The target is a nitroreductase from Actinomycetes, and the face to be bound poses a mixed chemical problem. Much of it is greasy: leucines, isoleucines and a valine on helices, with phenylalanines and tryptophans beside them. Arginines are scattered through the same surface, and one strand carries a glutamate. A binder has to cover the oily parts while deciding where charge is worth placing. Structures and binding outcomes alike were computed here, and nothing was measured in the laboratory.

Target sequence: MSSVSVSRPGLMRAVFRAPTRLYAAGFGWLLRDRFLCLTHTGRKSGRRYRTVLEVVGTKPIAGEFVVIAGLGPSSDWYRNIAANPAVEVVVGRHRFVPQHRVLDQAEAVEVLAGYERRNRWILPIVHVLLSRLVGWRYDGSQEARERLVSQLPMVAFRRRI

The starting binder was a 63-residue bundle of three helices. Helix 1 ran along the middle of the site, helix 2 lay over the target's F27, W29 and L30, and helix 3 reached the target's I125, W121 and R132.

Starting binder, the first parent sequence: MTKEQTQVLRQLFTAIPRIKSEKDAKHMYELIDFVVEEFGGDDEEFKELIKLARKLVEKVRKR

In silico complex, binder last:
């Protein structure tokens, strides 16, 4: 998304994946605990980046917020936090230095199923967009869920102890 | 559509059912306008999904 500013000279607009501008513009209340802003360190550049990720599930007892690596293991933020500890997470009213874990298949399938259940009102649209993301027809079956989560890792963030 | 556009649209669509007030609806229209400005282009599928998103905001607004 930083490349979008190239097509709009003289105006740098906030984008979902990168900037805090959307939160600064007051849309944070609408996004609440559904979106998470991750600050991470580039494994090659050493620079800090911010990426906005959708929260696809929570683990309230553990204090965890679960996101999905939409570009799979090749996602820059995913590779960066594997190399260097994530700097910060902002989600809703929470701001913390995170620790993270990658969910196993069984847990990721459960999170995905919950995500679909919470979004049942627009489920056909969700399935279309998930299909576009993975490159095959996602129909919400158990087999499809297992395949999707093996392709797209899920990561849980929580406050560092 | 690009994967970036797909992720943004998924995020947008999942926010629509959470509209609870006229103020929320107004802010959702503003968010849709922002998404079109920042992520849009000449992709027809993206444009059609934006149209659908606006229709869904109206539907949720009126319930």
């Amino acid at each position: 998304m930083s490349s979008v500013s190239v097509s709009r000279p003289g105006l740098m607009r906030a984008v979902f994946r990168a900037p805090t501008r959307l939160y600064a513009a007051g849309f944070g209340w609408l996004l609440r605990d559904r979106f998470l802003c991750l600050t991470h360190t580039g494994r090659k550049s050493g620079r800090r980046y911010r990426t906005v990720l959708e929260v696809v599930g929570t683990k309230p007892i553990a204090g965890e917020f679960v996101v999905i690596a939409g570009l799979g293991p090749s996602s820059d933020w995913y590779r960066n936090i594997a190399a260097n500890p994530a700097v910060e997470v902002v989600v809703g009213r929470h701001r913390f230095v995170p620790q993270h874990r990658v969910l196993d298949q069984a847990e990721a399938v459960e999170v995905l199923a919950g995500y679909e259940r919470r979004n049942r009102w627009i489920l056909p649209i969700v399935h279309v967009l998930l299909s576009r993301l993975v490159g095959w027809r996602y129909d919400g079956s158990q087999e499809a869920r297992e395949r999707l989560v093996s392709q797209l890792p899920m990561v849980a963030f929580r406050r560092r102890i | 559509m690009t994967k970036e556009q797909t992720q943004v649209l998924r995020q947008l669509f999942t926010a629509i059912p959470r509209i609870k007030s006229e103020k929320d609806a107004k802010h959702m229209y503003e968010l849709i306008d922002f998404v079109v400005e920042e992520f849009g282009g000449d992709d027809e599928e993206f444009k059609e999904l934006i149209k659908l998103a606006r229709k869904l905001v109206e539907k949720v607004r009126k319930r």

Trial 1 combined E4→K and E38→M. Binder E4, on helix 1, formed a salt bridge with the target's R17, while E38, on helix 2, had no steady partner. The E4→K, E38→M variant was predicted to show far weaker binding than the parent sequence, which was kept. No reliable model of the new contacts came out. Lysine would put a positive charge where an acid had faced an arginine, a likely handicap, though E38→M could have contributed.

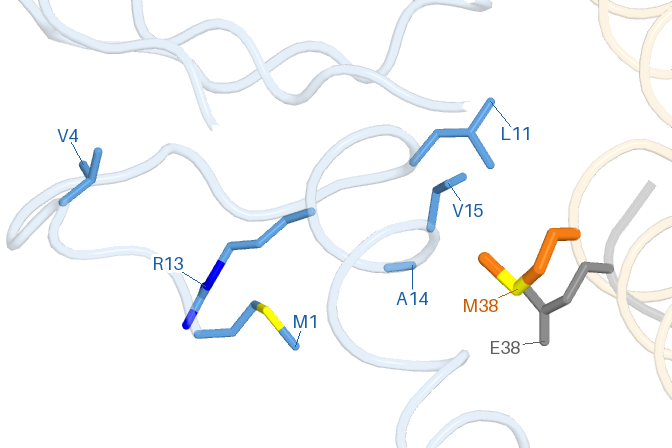
Close-up of E38→M, with the old side chain gray, the new one orange and the target's residues, among them L11, R13 and V15, blue. Each close-up shows one of several predicted models, with close polar atoms joined by dashes; a bond that most other predictions lack is treated as absent in the text.

Trial 2 combined E4→F and E38→P, replacing the same acid opposite the target's R17 and the same unengaged helix 2 residue. Annotation for the binder: E4→F with E38→P was predicted to make it bind the target worse, and the parent sequence stayed. F4 found no steady contact. Binder H27 and E30 also lost their packing on the target's W29 and F27, despite new contacts from K3 and Q11. Phenylalanine cannot replace the acid's charge pairing, but the two substitutions were not separated.

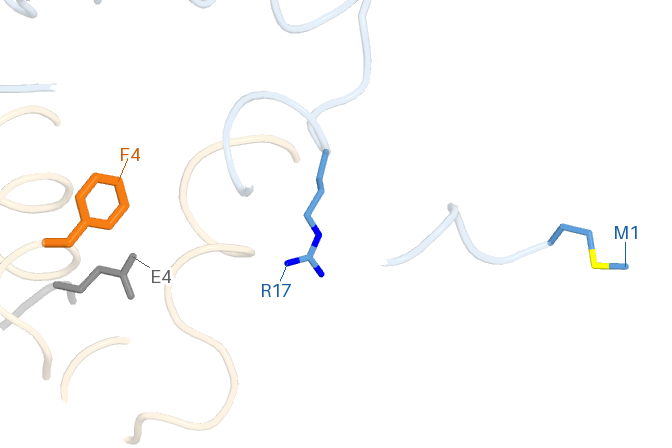
Close-up of E4→F, with the target's M1 and R17 drawn.

Trial 3 was E45→D. Binder E45, on helix 3, held a salt bridge with the target's R132. In terms of binding the target, E45→D was predicted to leave the binder on par with the parent sequence, which was not replaced. D45 kept the salt bridge. Elsewhere, K3 gained packing on the target's L133 and H27 lost its packing on W29. The preserved negative charge probably explains the small effect.

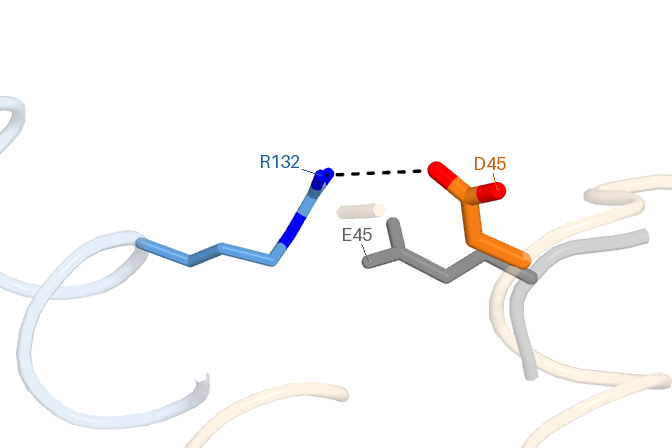
Close-up of E45→D, with the target's R132 drawn.

Trial 4 combined R10→V and L49→I. Binder R10, in the middle of helix 1, made a salt bridge with the target's E54, hydrogen-bonded to Y115 and packed on L129. L49, on helix 3, only grazed L129. Consider R10→V with L49→I, which was predicted to worsen binding; the parent sequence was retained. The new contacts could not be modelled with confidence. Valine is much shorter than arginine and may have filled the space poorly, but the pair leaves the cause open.

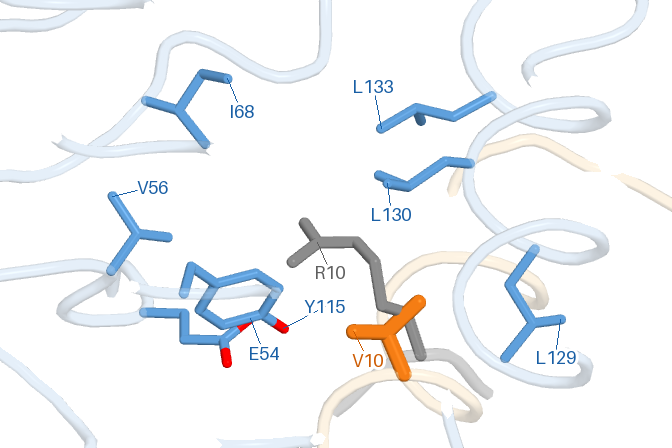
Close-up of R10→V, with target residues including E54, Y115, L129 and L130 drawn.

Trial 5 combined P17→V, at the end of helix 1, and L56→A, on helix 3. On the target's W121, P17 had only a marginal contact, whereas L56 packed firmly. The P17→V, L56→A variant was predicted to show weaker binding than the parent sequence, so neither substitution was carried forward. The modelled interface was too uncertain to read. Alanine offers W121 less greasy surface than leucine, a plausible cost that this pair cannot isolate.

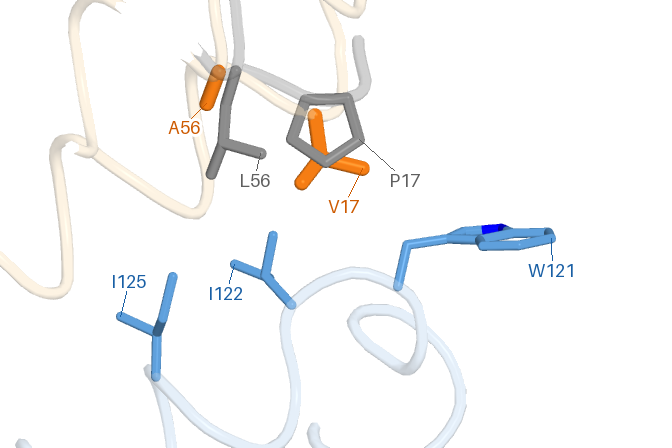
Close-up of P17→V and L56→A, with the target's W121, I122 and I125 drawn.

Trial 6 was T6→K alone. Binder T6, on helix 1, packed on the target's L129. Annotation for the binder: T6→K was predicted to make it bind the target far worse, and the parent sequence stood. The model gave no dependable placement for K6. A likely reason is that lysine brings a positive charge to a greasy patch that also has the target's R132 nearby.

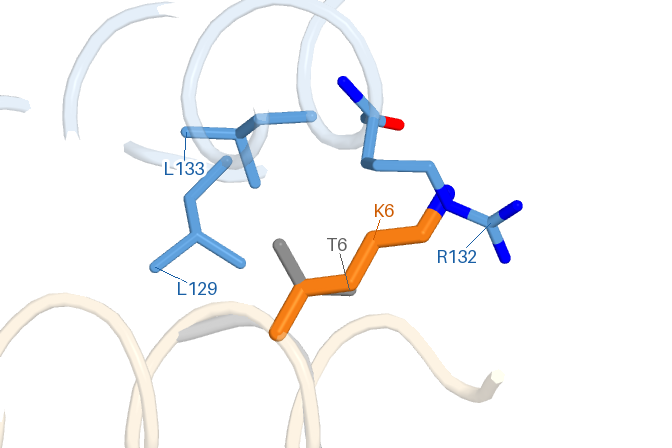
Close-up of T6→K, the variant laid onto the earlier design's pose, with the target's L129, R132 and L133 drawn.

Trial 7 combined E4→L, E30→W and L52→N. In the parent, E4 paired with the target's R17, E30 on helix 2 packed on F27, and L52 on helix 3 packed on I125. In terms of binding the target, the three together were predicted to make the binder far inferior to the parent sequence, which remained in place. Their new contacts were unresolved. Asparagine is a polar substitute for the leucine that met I125, which may have hurt, but blame cannot be divided among the three.

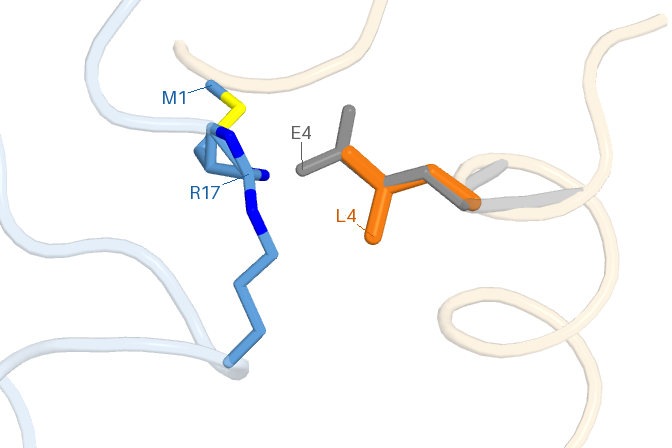
Close-up of E4→L, the variant laid onto the earlier design's pose, with the target's M1 and R17 drawn.

Trial 8 was K23→L, on helix 2, where the lysine had no steady target contact. Consider K23→L, which was predicted to leave binding about the same; the parent sequence was unchanged. L23 also touched nothing steadily. Binder K3 exchanged its hydrogen bond to the backbone of the target's L133 for packing on that residue. The position's distance from the target probably explains its tolerance.

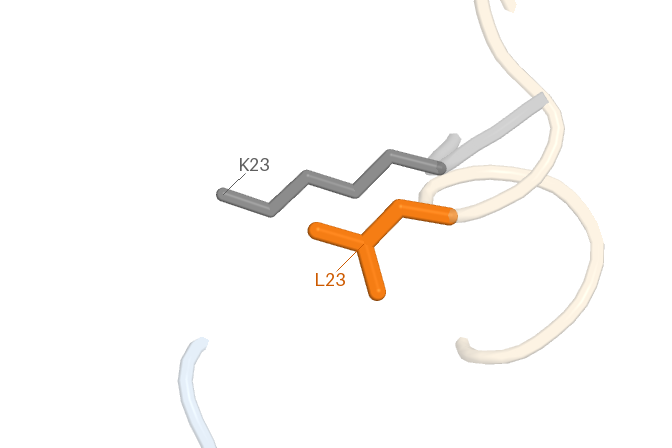
Close-up of K23→L, with no target residue close enough to be drawn.

Trial 9 was D24→W, also on helix 2, where the aspartate packed on the target's W29. The D24→W variant was predicted to show weaker binding than the parent sequence, and was dropped. There was no trustworthy model of W24 at the interface. Tryptophan is far bulkier than aspartate, so crowding beside W29 is a possible cause, though no contacts are available to confirm it.

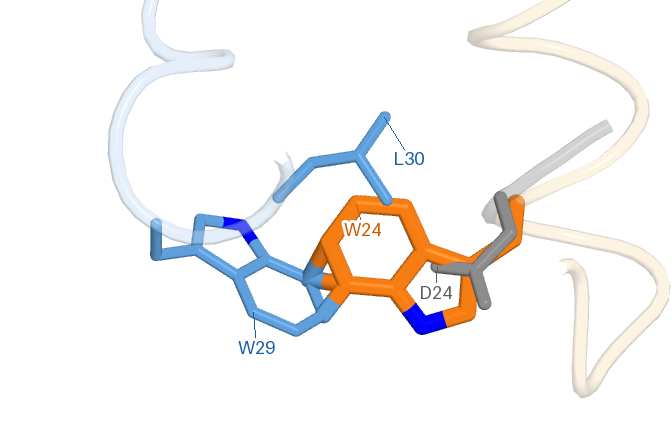
Close-up of D24→W, with the target's W29 and L30 drawn.

Trial 10 combined E4→H and L31→R. E4 again held the salt bridge with the target's R17, and L31, on helix 2, packed on L22, F27 and L30. Annotation for the binder: E4→H with L31→R was predicted to make it bind the target worse, leaving the parent sequence in place. H4 had no steady contact, while R31 kept F27 and L30 but lost L22. E30 also lost F27. Putting a charge in this greasy pocket was probably unfavorable, though the loss at position 4 came with it.

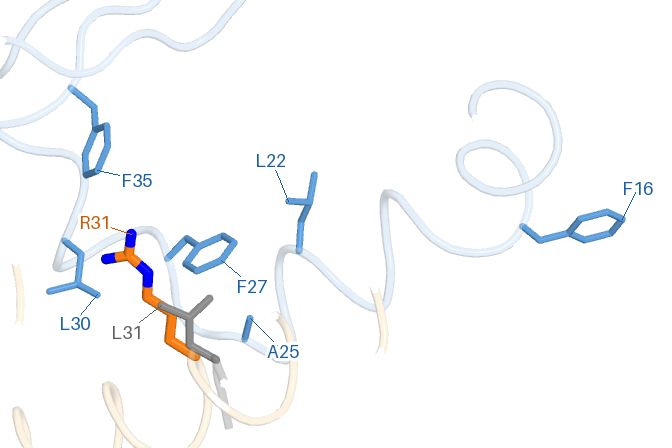
Close-up of L31→R, with target residues including L22, F27, L30 and F35 drawn.

Trial 11 was R10→M alone, at the helix 1 arginine that paired with the target's E54, hydrogen-bonded to Y115 and packed on L129. In terms of binding the target, R10→M was predicted to make the binder far superior to the parent sequence, and it became the new parent. M10 gave up both polar contacts and packed on V126, L129 and L130. A long, uncharged side chain probably suits this oily patch better than a charged one.

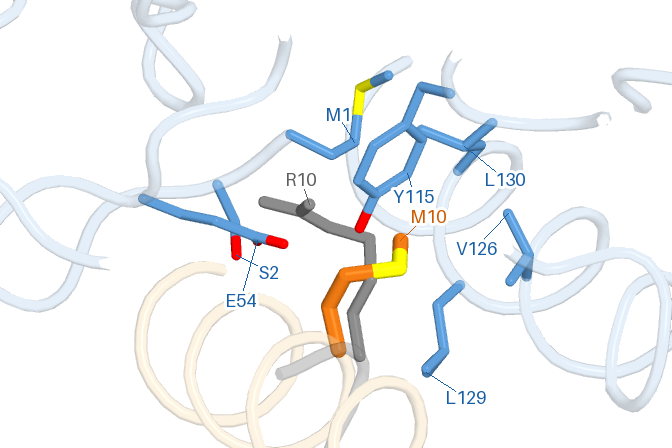
Close-up of R10→M, with target residues including E54, Y115, V126, L129 and L130 drawn.

Trial 12 combined M10→S, F13→Y and F34→L. In the new parent, M10 packed on the target's V126, L129 and L130, F13 on I125, and F34, on helix 2, on R21 and L22. Consider these three together, which were predicted to worsen binding; the parent sequence kept M10. S10 made a hydrogen bond to Y115 but lost the greasy packing, Y13 stayed on I125, and L34 had only marginal contacts. The lost packing at position 10 is a likely contributor, not an isolated cause.

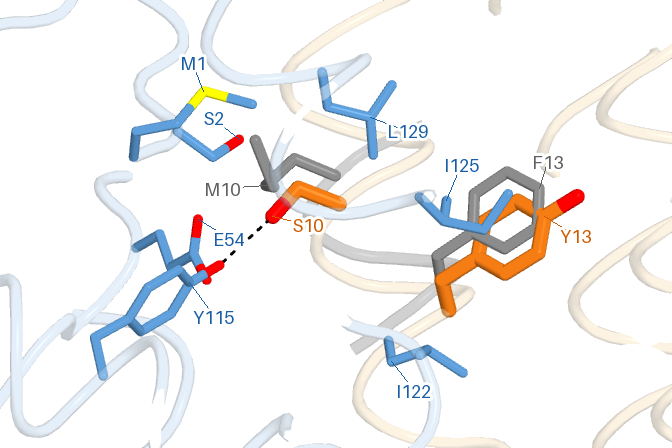
Close-up of M10→S and F13→Y, with target residues including Y115, I122, I125 and L129 drawn.

Trial 13 combined M1→Q, R18→E and H27→K. M1 packed on the target's R132, R18 packed on R34 despite their like charges, and H27 packed on F27. The M1→Q, R18→E, H27→K variant was predicted to show binding on par with the parent sequence, which was not updated. E18 formed a salt bridge with R34, but Q1 lost its steady contact and K27 only brushed F27. Binder Q5 and T6 gained hydrogen bonds to R132, and I16 packed on W121. Gains and losses may have offset one another.

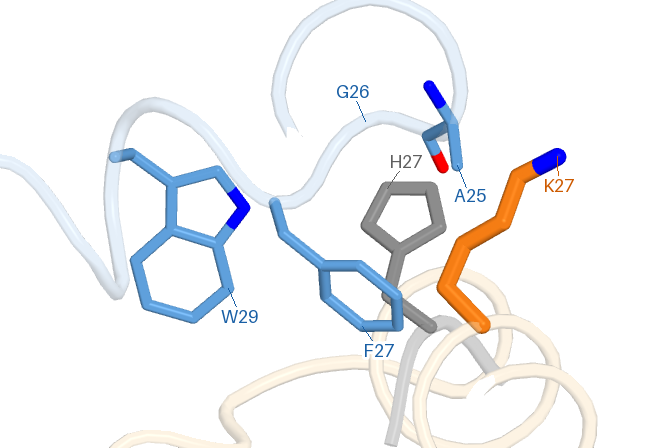
Close-up of H27→K, with the target's A25, G26, F27 and W29 drawn.

Trial 14 combined Q11→N, R18→Y and E30→V. Q11 packed on the target's F35, R18 on R34, and E30 on F27. Annotation for the binder: this trio was predicted to make it bind the target no differently, so the parent sequence carried on. N11 and Y18 kept their partners, while V30 held F27 only weakly. T14 switched its hydrogen bond from R34 to E54; I16 and I19 gained tryptophan contacts as L31 and F34 lost packing. The mixed changes do not single out a cause.

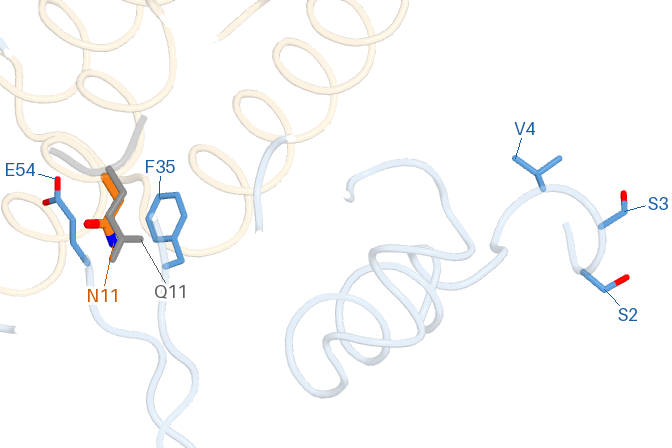
Close-up of Q11→N, with target residues including V4, F35 and E54 drawn.

Trial 15 combined Q7→I and H27→R. Q7, on helix 1, lay loosely against the target's G70, L71 and L133, while H27 packed on F27. In terms of binding the target, Q7→I with H27→R was predicted to make the binder superior to the parent sequence, and both were carried forward. I7 packed on L133 and R27 on W29. Greasy isoleucine probably fits L133 better than polar glutamine, but the credit remains shared.

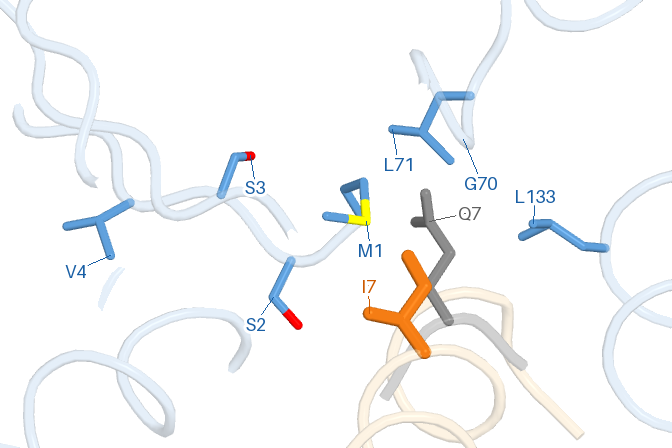
Close-up of Q7→I, with target residues including G70, L71 and L133 drawn.

Trial 16 combined T6→A, M10→I and F39→L. In the current parent, T6 packed on the target's L129 and R132, M10 on Y115, L129 and L130, and F39, on helix 2, on A18. Consider this trio, which was predicted to improve binding; it became the parent sequence. A6 packed on L133 and I10 on L129, while L39 had no steady contact. M1 gained L129 and I7 gained G70, but V60 lost W121. Uncharged side chains at 6 and 10 suit the greasy surface, though no single substitution earned the gain.

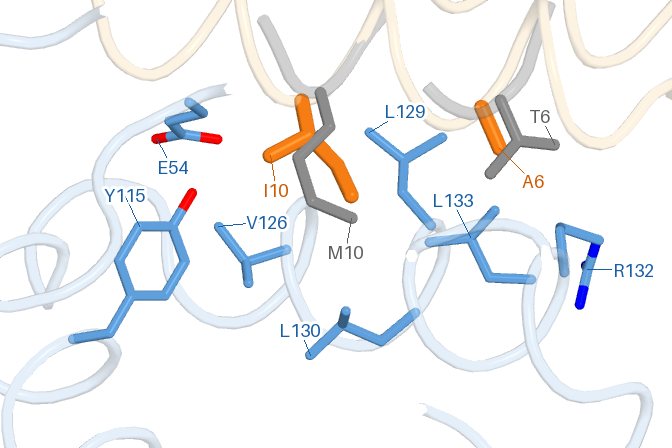
Close-up of M10→I and T6→A, with target residues including Y115, L129, L130, R132 and L133 drawn.

Trial 17 combined L9→T, F13→Y and R27→M. L9 packed on the target's L129, F13 on I125, and R27 on F27 and W29. The L9→T, F13→Y, R27→M variant was predicted to show far weaker binding than the parent sequence, which stayed. T9 still reached L129, Y13 touched I122 and I125, and M27 moved to G26 and F27, losing W29. L52 also lost I125. Threonine's smaller, more polar side chain may have weakened the core, but the three effects are inseparable.

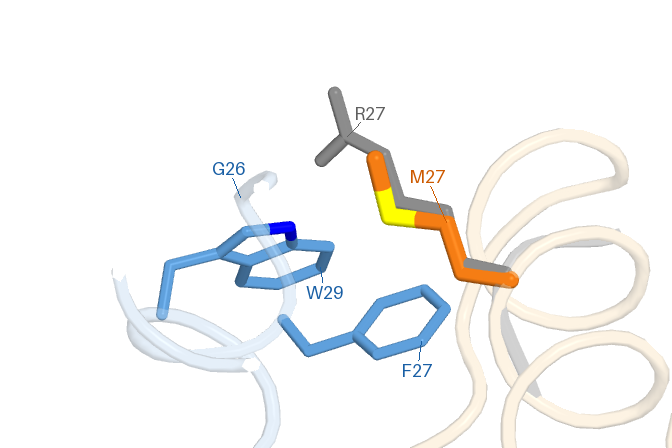
Close-up of R27→M, with the target's G26, F27 and W29 drawn.

Trial 18 was I16→D alone, near the end of helix 1, where the isoleucine packed on the target's W121. Annotation for the binder: I16→D was predicted to make it bind the target far worse, and it was not adopted. D16 only skimmed R34, and the whole pose shifted. T14 lost R34, D24 lost W29 and R27 lost F27, while F34 gained F27. A charged aspartate is probably a poor replacement for a greasy contact with tryptophan.

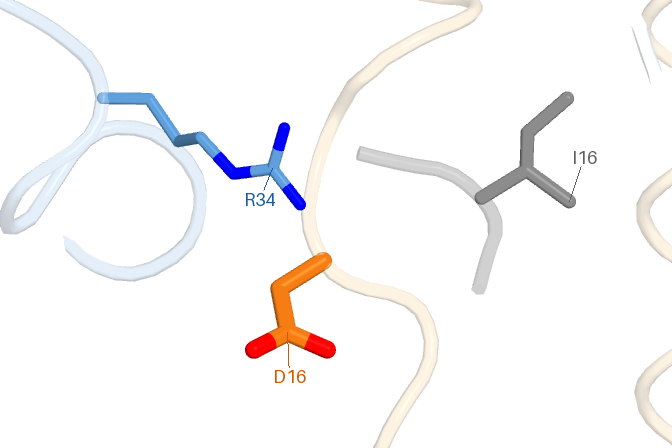
Close-up of I16→D, the old binder laid onto the new pose, with the target's R34 drawn.

The overall best was the design from trial 16, predicted to bind far better than the starting binder. It carried T6→A, Q7→I, R10→I, H27→R and F39→L relative to that start.

Final binder: MTKEQAIVLIQLFTAIPRIKSEKDAKRMYELIDFVVEELGGDDEEFKELIKLARKLVEKVRKR

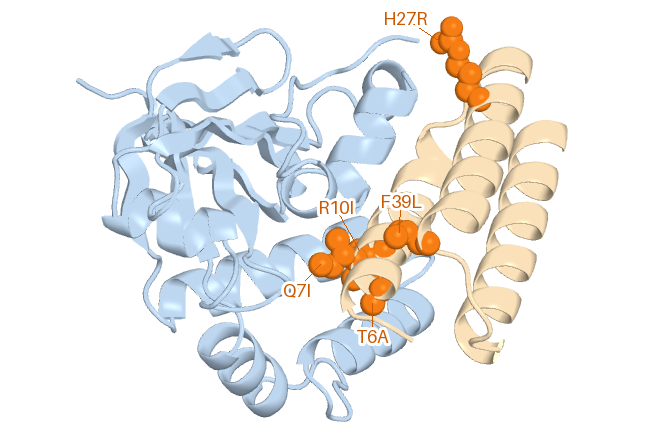
The whole final complex, with the target pale blue, the binder pale orange and the side chains that differ from the start shown as orange spheres.

What this target wants from a binder, as far as the predictions favor anything, is a greasy helix 1 with charge kept to selected edges. Binder positions 6, 7, 9 and 10 face the target's L129, L133, G70 and L71. Small, uncharged residues are favored at 6, where lysine alone was strongly disfavored. Isoleucine at 7 and leucine at 9 belong to the best design, though their changes were tested only in company. At 10, methionine clearly outperformed arginine by itself; isoleucine also did well in a group, while valine and serine appeared in losing ones.

Greasy residues at 13, 16, 52 and 56 cover the target's I125 and W121. The case is clearest at 16, where aspartate alone was strongly unfavorable; evidence at the others comes from combinations. On helix 2, leucine at 31 suits the pocket around L22, and aspartate at 24 is preferred to tryptophan. Arginine at 27 packs on F27 and W29 in the best design, but its own contribution is unresolved.

Acids are worth keeping at 45, opposite the target's R132, and probably at 4, near R17: every replacement at 4 accompanied a loss, always with another substitution. Position 18 tolerated arginine, glutamate and tyrosine near R34 within mixed sets, and 23 tolerated leucine without touching the target. The main things to avoid are charge against the leucine-rich patch or W121, and giving up greasy packing for an isolated polar contact.